# Tuning a minibinder against a bacterial TusA family sulfurtransferase

Target sequence: MPPEVQDEWNAGDLGCGDLLLPLRGRMRQMSPGQVLLLTASDASAPQDIPAWCALTGHRLEGMSHPCYWIRRRAE

Starting minibinder, 87 residues: SNSNDVPPQRILLEVEDDTGYIPPRILDVPRRKGIWRITVTAPDKKGRLQKVNLVSSELENASLERVLDYLEEVFDVRILSRRVIAQ

Computed backbone of the complex, before any changes:
């Protein structure tokens, strides 16, 4: 079952170098455990979004490019 | 040595996150035109190497110091030290 989504953001075709800082800001504004549906069309997103989640501690609940379900980490 | 003949540089960063130190490695291969092409390679909390490739219009013509500040923000880390390493 897909997770319940609390926020959605369509980053369009922004490259990951241009979307990750706004993504980080949006995740910080969400409550821990809330899920963002990110739509990111950049071709590098399938590699970079999972890696960023792994490095920052946010949990990637699912992905089907260009869609990414990201759960905000605990503090 | 002549900087034009130096191999691409790597910068080893010692960082602090909310779980301890795991130093990332950055491949710095800037192109002429003021564009940074950054590859961050670092272990995650499970010890698995992760790689993130970053090119940002916000970093056009940026100094290395600006790039490091950007990396701190993107990855929620504090850079404790840096060292240029060969290859």
């Amino acid at each position: 079952m897909p997770p319940e989504v609390q926020d959605e953001w369509n980053a369009g075709d922004l490259g990951c170098g241009d979307l990750l800082l706004p993504l980080r800001g949006r995740m910080r504004q969400m409550s821990p455990g809330q899920v963002l549906l990110l739509t990111a069309s950049d071709a590098s997103a399938p590699q970079d979004i999972p890696a960023w989640c792994a490095l920052t501690g946010h949990r990637l609940e699912g992905m089907s490019h260009p869609c990414y379900w990201i759960r905000r980490r605990a503090e | 040595s002549n900087s034009n003949d130096v191999p691409p540089q790597r910068i080893l960063l010692e960082v602090e996150d909310d779980t301890g130190y795991i130093p990332p490695r950055i491949l710095d291969v800037p192109r002429r035109k003021g564009i940074w092409r950054i590859t961050v390679t670092a272990p995650d909390k499970k010890g698995r190497l992760q790689k993130v490739n970053l090119v940002s219009s916000e970093l056009e013509n940026a100094s290395l110091e600006r790039v490091l500040d950007y990396l701190e923000e993107v990855f929620d880390v504090r850079i404790l030290s840096r060292r240029v390493i060969a290859q």

The site on this TusA family protein is mostly helical. The binder's fourth strand runs past target Asp48, Ala51, Ala54 and Leu55, and the following loop meets target Gly17 and Asp18. The binder's helix reaches target Leu20, Leu21, Trp52 and Leu55, while binder Asp76 pairs with target Arg24 and Arg73.

Every structure and binding verdict here comes from computation, with nothing measured. Each variant makes substitutions in the current lead, the best binder so far, beginning with the starting design.

## Variant 1

The substitutions are p.Asn53Met in strand 4 and p.Glu73Trp and p.Phe75Tyr in the helix. The backbones of Asn53 and Glu73 hydrogen-bond to target Asp48 and Arg24, respectively, and Phe75 rests against target Trp52 and Leu55.

In the prediction, this variant seems to bind far less strongly than the starting design. No reliable pose emerges. Burying a tyrosine hydroxyl could be costly, but any of the substitutions may be responsible.

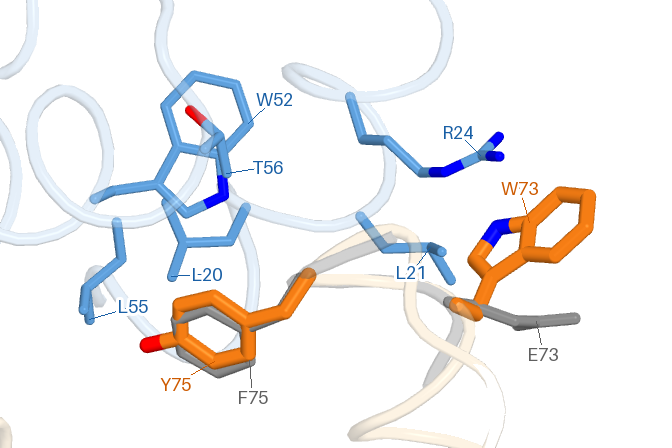
Substitutions p.Phe75Tyr and p.Glu73Trp near target Arg24, Trp52 and Leu55, with old side chains gray, new ones orange and target residues blue. Here and below, any dashes link polar atoms that lie close in one sampled model; only those that persist from model to model count as bonds in the text.

## Variant 2

This combines p.Glu14Ile, p.Lys51Arg, p.Ser57Thr and p.Tyr70Trp. On the strands, Glu14 has no stable contact and Lys51 grazes target Asp48 and Ala51. Loop residue Ser57 bonds through its backbone to target Asp18, and helix residue Tyr70 hydrogen-bonds to the target Gly17 backbone.

The modelled variant looks like a better binder and becomes the current lead. Thr57 keeps the backbone bond and adds hydrogen bonding and packing with target Asp18. Ile14 stays clear, while Arg51 and Trp70 touch lightly. Binder Ser56 now bonds to the target Gly17 backbone, and binder Leu54 gains target Cys16 and Leu20. Threonine's hydroxyl and methyl plausibly improve the loop's fit, though its contribution is not isolated.

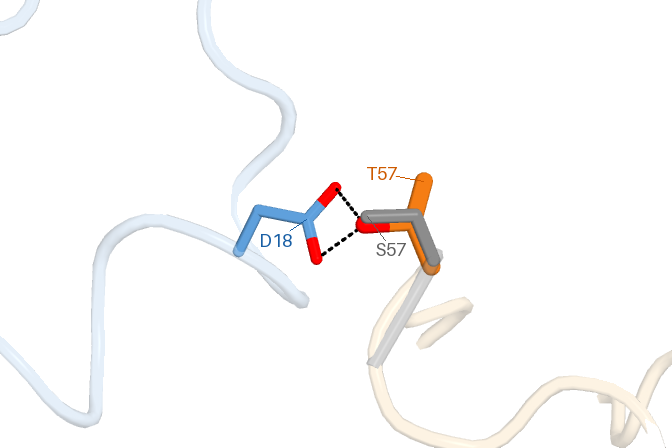
Substitution p.Ser57Thr beside target Asp18.

## Variant 3

Here we have p.Arg25Met, p.Arg51Lys, p.Glu58Ala and p.Glu73Lys. Arg25, in strand 2, brushes target Leu55; Arg51 skims target Gln47, Asp48 and Ala51; loop residue Glu58 grazes target Asp18 and Leu21. Glu73 has its backbone bond to target Arg24.

With these substitutions, the binder is predicted to bind about equally well, so none is kept. Met25 loses contact, and Lys51 and Ala58 remain peripheral. Lys73 preserves the bond despite reversing the charge, as a backbone interaction allows.

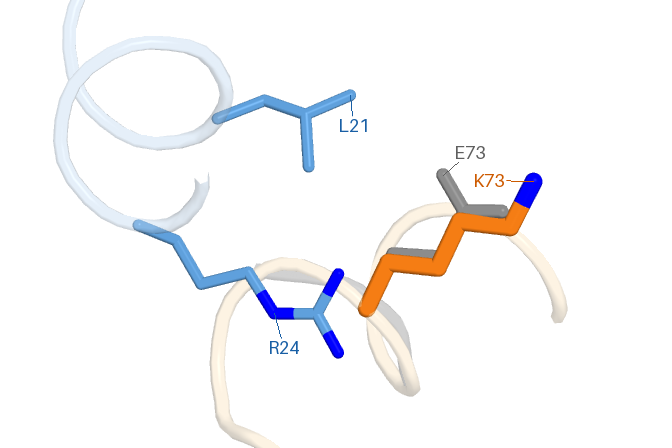
Substitution p.Glu73Lys with target Leu21 and Arg24.

## Variant 4

The set is p.Leu54Ile, p.Glu58Leu and p.Glu73Asp. Leu54, in strand 4, sits against target Cys16, Gly17 and Leu20. Glu58 is peripheral, and Glu73 bonds to target Arg24.

The computed binding verdict is unfavorable. Ile54 only grazes target Gly17, and binder Thr57 loses its packing against target Asp18. Leu58 remains marginal and Asp73 keeps the bond. Isoleucine branches nearer the backbone than leucine, which may spoil the local fit, although aspartate is also a poor helix former.

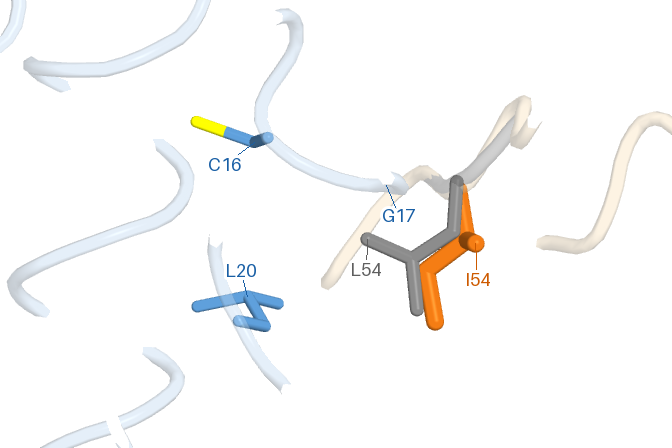
Substitution p.Leu54Ile with target Cys16, Gly17 and Leu20.

## Variant 5

This carries p.Asp18Asn, p.Ala42Gly, p.Asn53Met and p.Val55Ala. The binder's own Asp18, in a loop, forms a salt bridge with target Arg73. Ala42, in strand 3, brushes target Leu55, Asn53 bonds to target Asp48, and loop residue Val55 skims target Gly17 and Asp18.

The predicted binding call is a large loss, with no dependable placement of the binder. Asparagine lacks the charge for a salt bridge, but p.Asn53Met, shared with variant 1, is also a suspect.

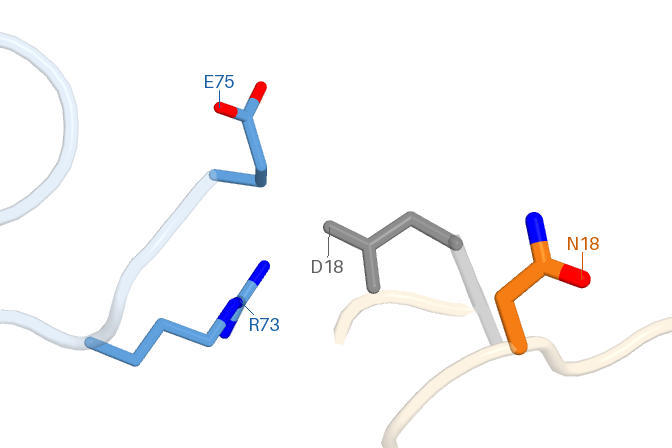
Binder substitution p.Asp18Asn near target Arg73 and Glu75.

## Variant 6

The substitutions are p.Arg25Ala, p.Ala42Ile and p.Glu73Ala. Arg25 and Ala42 lightly touch target Leu55, and Glu73 bonds to target Arg24.

Predicted effect on binding: strongly unfavorable. Ala25 loses contact, Ala73 keeps the bond, and Ile42 presses against target Leu55. Elsewhere, binder Val52 loses target Ala51, and binder Asp76 loses its bridge to target Arg73. Bulk at position 42 may buy one contact by displacing others.

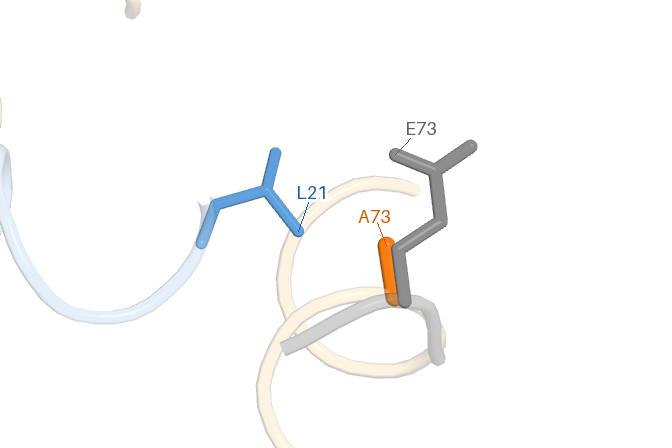
Substitution p.Glu73Ala near target Leu21.

## Variant 7

This combines p.Val55Lys, p.Glu58Asp, p.Trp70Phe and p.Phe75Met. Val55, Glu58 and Trp70 skim the patch formed by target Gly17, Asp18 and Leu21, while Phe75 lies against target Trp52 and Leu55.

As modelled, it seems to bind far less strongly than the current lead. Met75 retains both partners, and Lys55 and Phe70 still touch lightly, but Asp58 puts negative charge near target Asp18. Binder Leu54 and Ser56 lose the contacts gained in variant 2. Repulsion and a loosened loop could explain the drop.

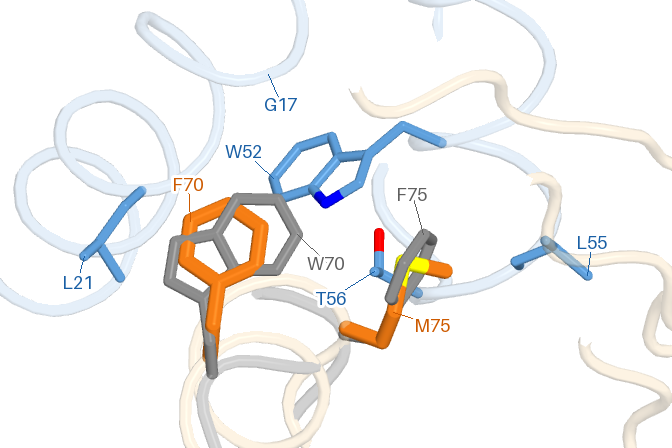
Substitutions p.Phe75Met and p.Trp70Phe with target Gly17, Leu21, Trp52 and Leu55.

## Variant 8

Here the changes are p.Asp18Gln, p.Asp44Arg, p.Asn53Arg and p.Asp76Tyr. Binder Asp18 pairs with target Arg73, Asp44 in strand 3 contacts target Ala54, and Asn53 bonds to target Asp48. Loop residue Asp76 bridges to target Arg24, Arg28 and Arg73.

The prediction looks like a much worse binder, and its pose is uncertain. Removing carboxylates that face an arginine cluster is a likely cause, though the added arginines may contribute.

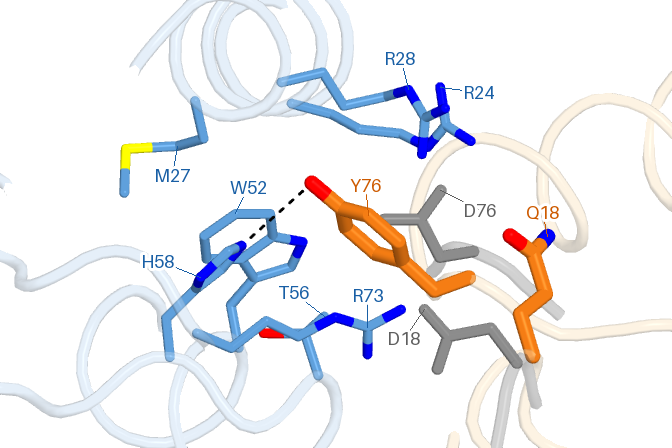
Substitutions p.Asp76Tyr and p.Asp18Gln near target Arg24, Arg28 and Arg73.

## Variant 9

This joins p.Arg51Lys to p.Glu73Leu, p.Val74Trp and p.Phe75Leu in the helix. Arg51 is peripheral, Glu73 bonds to target Arg24, and Phe75 meets target Trp52 and Leu55. Val74 nestles against target Leu20 and Leu21, its backbone bonded to target Trp52.

If these are made, the binder is expected to bind far worse. There is no trustworthy pose to inspect. Tryptophan may be too large for valine's space, and the Phe75 ring disappears as well.

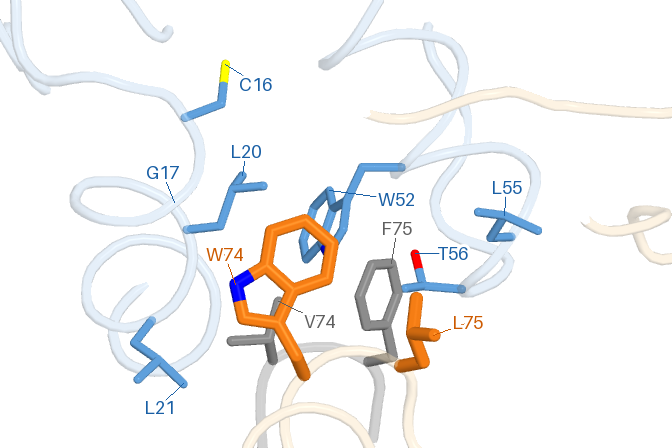
Substitutions p.Val74Trp and p.Phe75Leu with target Leu20, Leu21, Trp52 and Leu55.

## Variant 10

The set is p.Pro30Glu, p.Pro43Arg and p.Glu58Ala. Pro30, in strand 2, has no lasting contact. Pro43, in strand 3, brushes target Leu55, and Glu58 grazes target Asp18 and Leu21.

The predicted verdict is favorable, and this becomes the current lead. The contacts do not explain it: the new residues touch lightly at most, binder Asp18 loses its salt bridge, and binder Leu54 loses target Cys16 and Leu20. Replacing prolines might regularize the strands, since proline lacks a backbone NH. Removing an acid near target Asp18 could help too, although variant 3 includes p.Glu58Ala without a net gain.

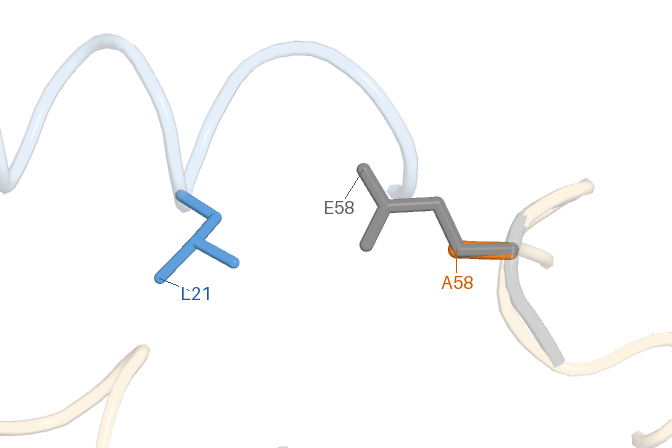
Substitution p.Glu58Ala near target Leu21.

## Variant 11

This carries p.Ala42Trp, p.Asp44Asn and p.Phe75Tyr. Ala42 skims target Leu55, Asp44 rests on target Ala54, and Phe75 contacts target Trp52 and Leu55.

The computed call is a large loss of binding, with no credible pose. As in variant 1, the tyrosine hydroxyl may suit this nonpolar patch poorly, while Trp42 could crowd it.

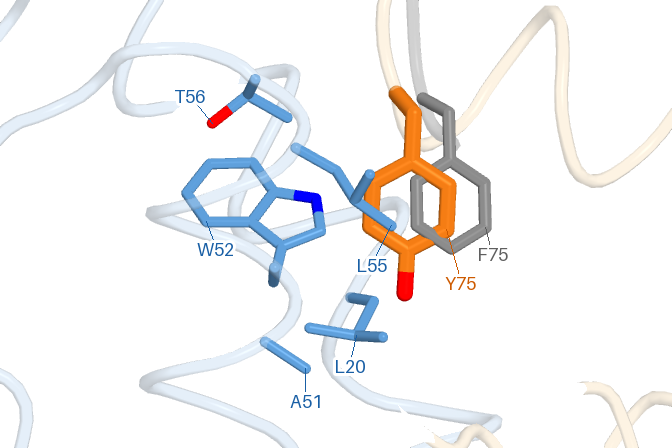
Substitution p.Phe75Tyr with target Trp52, Leu55 and Thr56.

## Variant 12

The substitutions are p.Ala42Ile, p.Val52Lys and p.Ser56Lys. Ala42 borders target Leu55, and Val52, in strand 4, lies against target Asp48 and Ala51. Loop residue Ser56 hydrogen-bonds to target Gly17 and Asp18.

Expected effect on binding: strongly unfavorable. The binder cannot be placed reliably. Lysines near target aspartates sound attractive, but these close-fitting positions probably lack room, and p.Ala42Ile may add to the crowding.

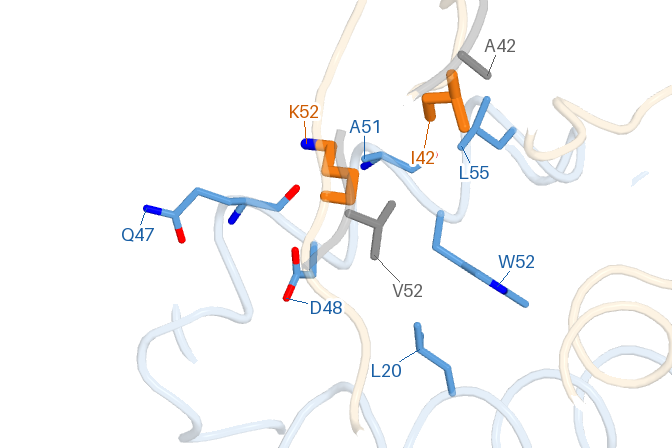
Substitutions p.Val52Lys and p.Ala42Ile, laid onto the earlier design's pose, near target Asp48, Ala51 and Leu55.

## Variant 13

This combines p.Arg37His, p.Val52Ile and p.Glu73Lys. Arg37, in strand 3, has no stable contact, Val52 meets target Asp48 and Ala51, and Glu73 bonds to target Arg24.

In the model, it seems to bind about as strongly as the current lead, which stays. His37 remains clear, Ile52 keeps only target Asp48, and Lys73 again holds the backbone bond. Position 52 apparently accommodates a slightly larger nonpolar residue.

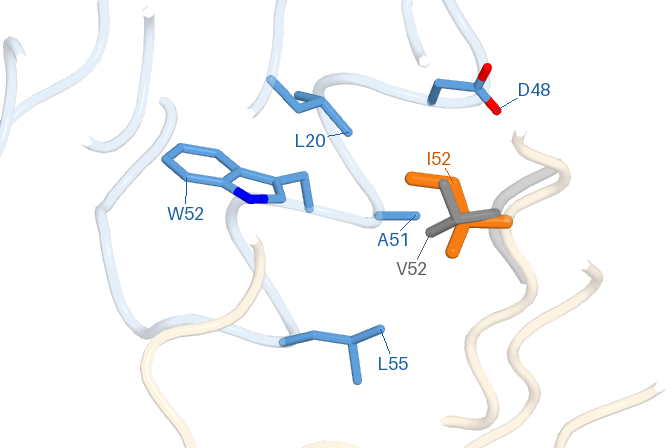
Substitution p.Val52Ile with target Asp48 and Ala51.

## Variant 14

Here we have p.Arg25Phe, p.Val55Thr and p.Phe75Asp. In this lead, Arg25 lies against target Leu55, Val55 grazes target Gly17 and Asp18, and Phe75 covers target Trp52 and Leu55.

The computed variant looks like a far worse binder. Thr55 gains a backbone bond with target Gly17, but binder Ser56 loses its own. Phe25 makes no stable contact, and Asp75 merely brushes target Trp52 and Thr56. Trading an aromatic ring for a charge on a hydrophobic patch is the likeliest cost.

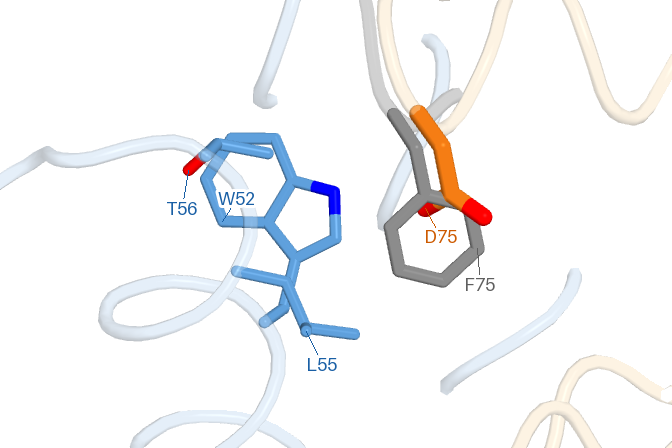
Substitution p.Phe75Asp with target Trp52, Leu55 and Thr56.

## Variant 15

The set is p.Ala42Leu, p.Leu54Arg, p.Val55Ile and p.Glu73Gln. Ala42 and Val55 make glancing contacts, Leu54 rests on target Gly17, and Glu73 bonds to target Arg24.

With these changes, the binder is predicted to bind much worse. Leu42 and Gln73 gain packing against target Leu55 and Leu21, respectively, but Arg54 and Ile55 leave target Gly17. Binder Asp44, Gln50 and Val52 each lose packing. The strands appear to shift, perhaps pushed by larger side chains, and gains elsewhere do not compensate.

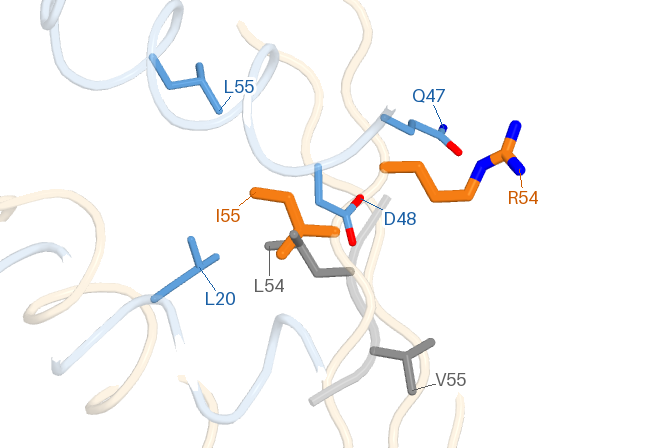
Substitutions p.Leu54Arg and p.Val55Ile near target Leu20 and Asp48, with the old binder laid onto the new pose.

## Variant 16

This carries p.Thr57Lys, p.Ala58Ser and p.Arg66Glu. Thr57 bonds to and lies against target Asp18, which Ala58 just brushes. Helix residue Arg66 has no lasting contact.

The predicted verdict is neutral, and the current lead stays. Lys57 keeps the backbone bond and packing but loses the other hydrogen bond. Ser58 and Glu66 add nothing, while binder Leu54 regains target Cys16. That contact, or positive charge near target Asp18, may offset the missing hydroxyl.

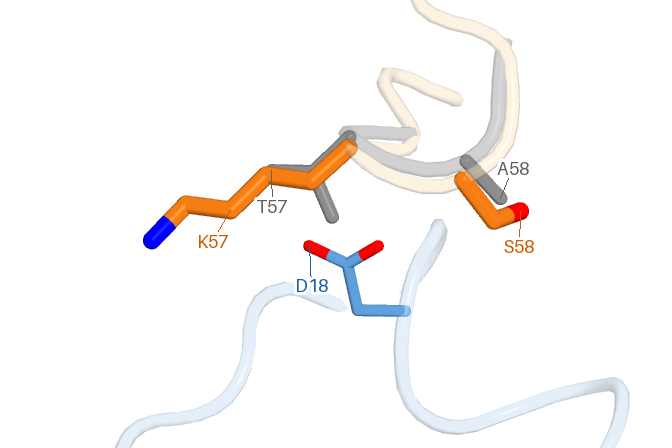
Substitutions p.Thr57Lys and p.Ala58Ser beside target Asp18.

## Variant 17

The substitutions are p.Val55Ile, p.Glu73Asp and p.Phe75Leu. Val55 skims target Gly17 and Asp18, Glu73 bonds to target Arg24, and Phe75 sits against target Trp52 and Leu55.

The modelled binding call is a loss. Ile55 and Asp73 preserve their contacts, but Leu75 only grazes target Trp52 and Thr56. Leucine probably fills the patch less well than phenylalanine. Binder Asp18 regains its salt bridge and binder Trp70 settles against target Gly17, without rescuing the variant.

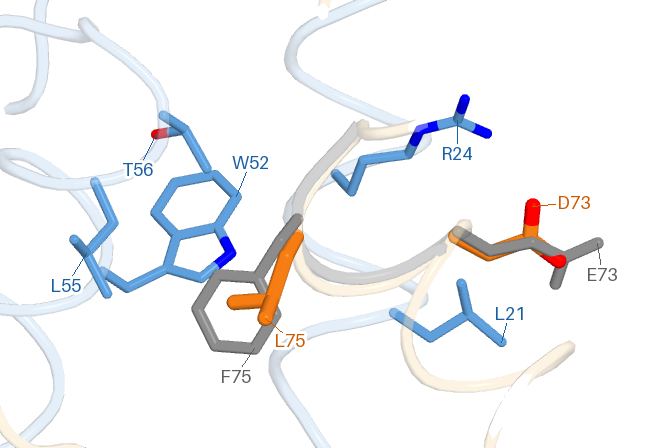
Substitutions p.Phe75Leu and p.Glu73Asp with target Arg24, Trp52 and Leu55.

## What this target wants

The best design is variant 10, predicted to bind far better than the start, with a confidently modelled interface. It carries p.Glu14Ile, p.Pro30Glu, p.Pro43Arg, p.Lys51Arg, p.Ser57Thr, p.Glu58Ala and p.Tyr70Trp.

Final sequence: SNSNDVPPQRILLIVEDDTGYIPPRILDVERRKGIWRITVTARDKKGRLQRVNLVSTALENASLERVLDWLEEVFDVRILSRRVIAQ

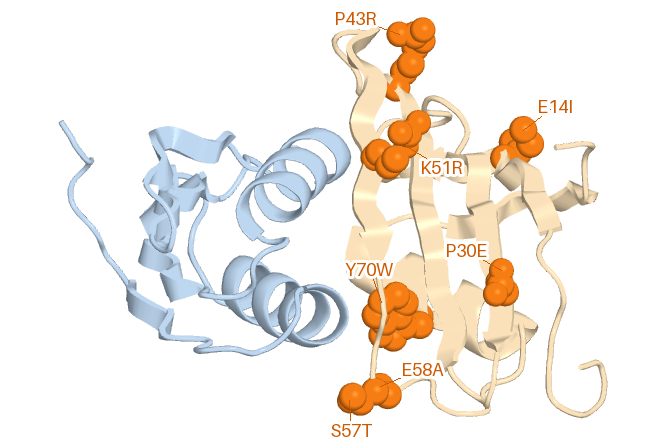
The final complex, with the target pale blue, the binder pale orange and side chains that differ from the start as orange spheres.

Because substitutions come in groups, these preferences are inferences. The predictions favor a closely fitted hydrophobic center: binder Phe75 against target Trp52 and Leu55, and compact Val74 against target Leu20 and Leu21. Along binder strand 4, they favor keeping Gln50, Asn53 and Leu54, with valine or isoleucine at 52.

Around that center, they favor small, polar Ser56 and threonine or lysine at binder position 57, facing target Gly17 and Asp18, plus acidic Asp76 facing the target arginines. Binder position 73 bonds through its backbone and accepts glutamate or lysine, and replacing the strand prolines may help.

The predictions argue against bulk at binder positions 42 and 74, long charged residues at 52, 54 and 56, and aspartate at 58. They favor keeping Ala42, Val55 and especially Phe75, since every variant replacing any of them fares worse.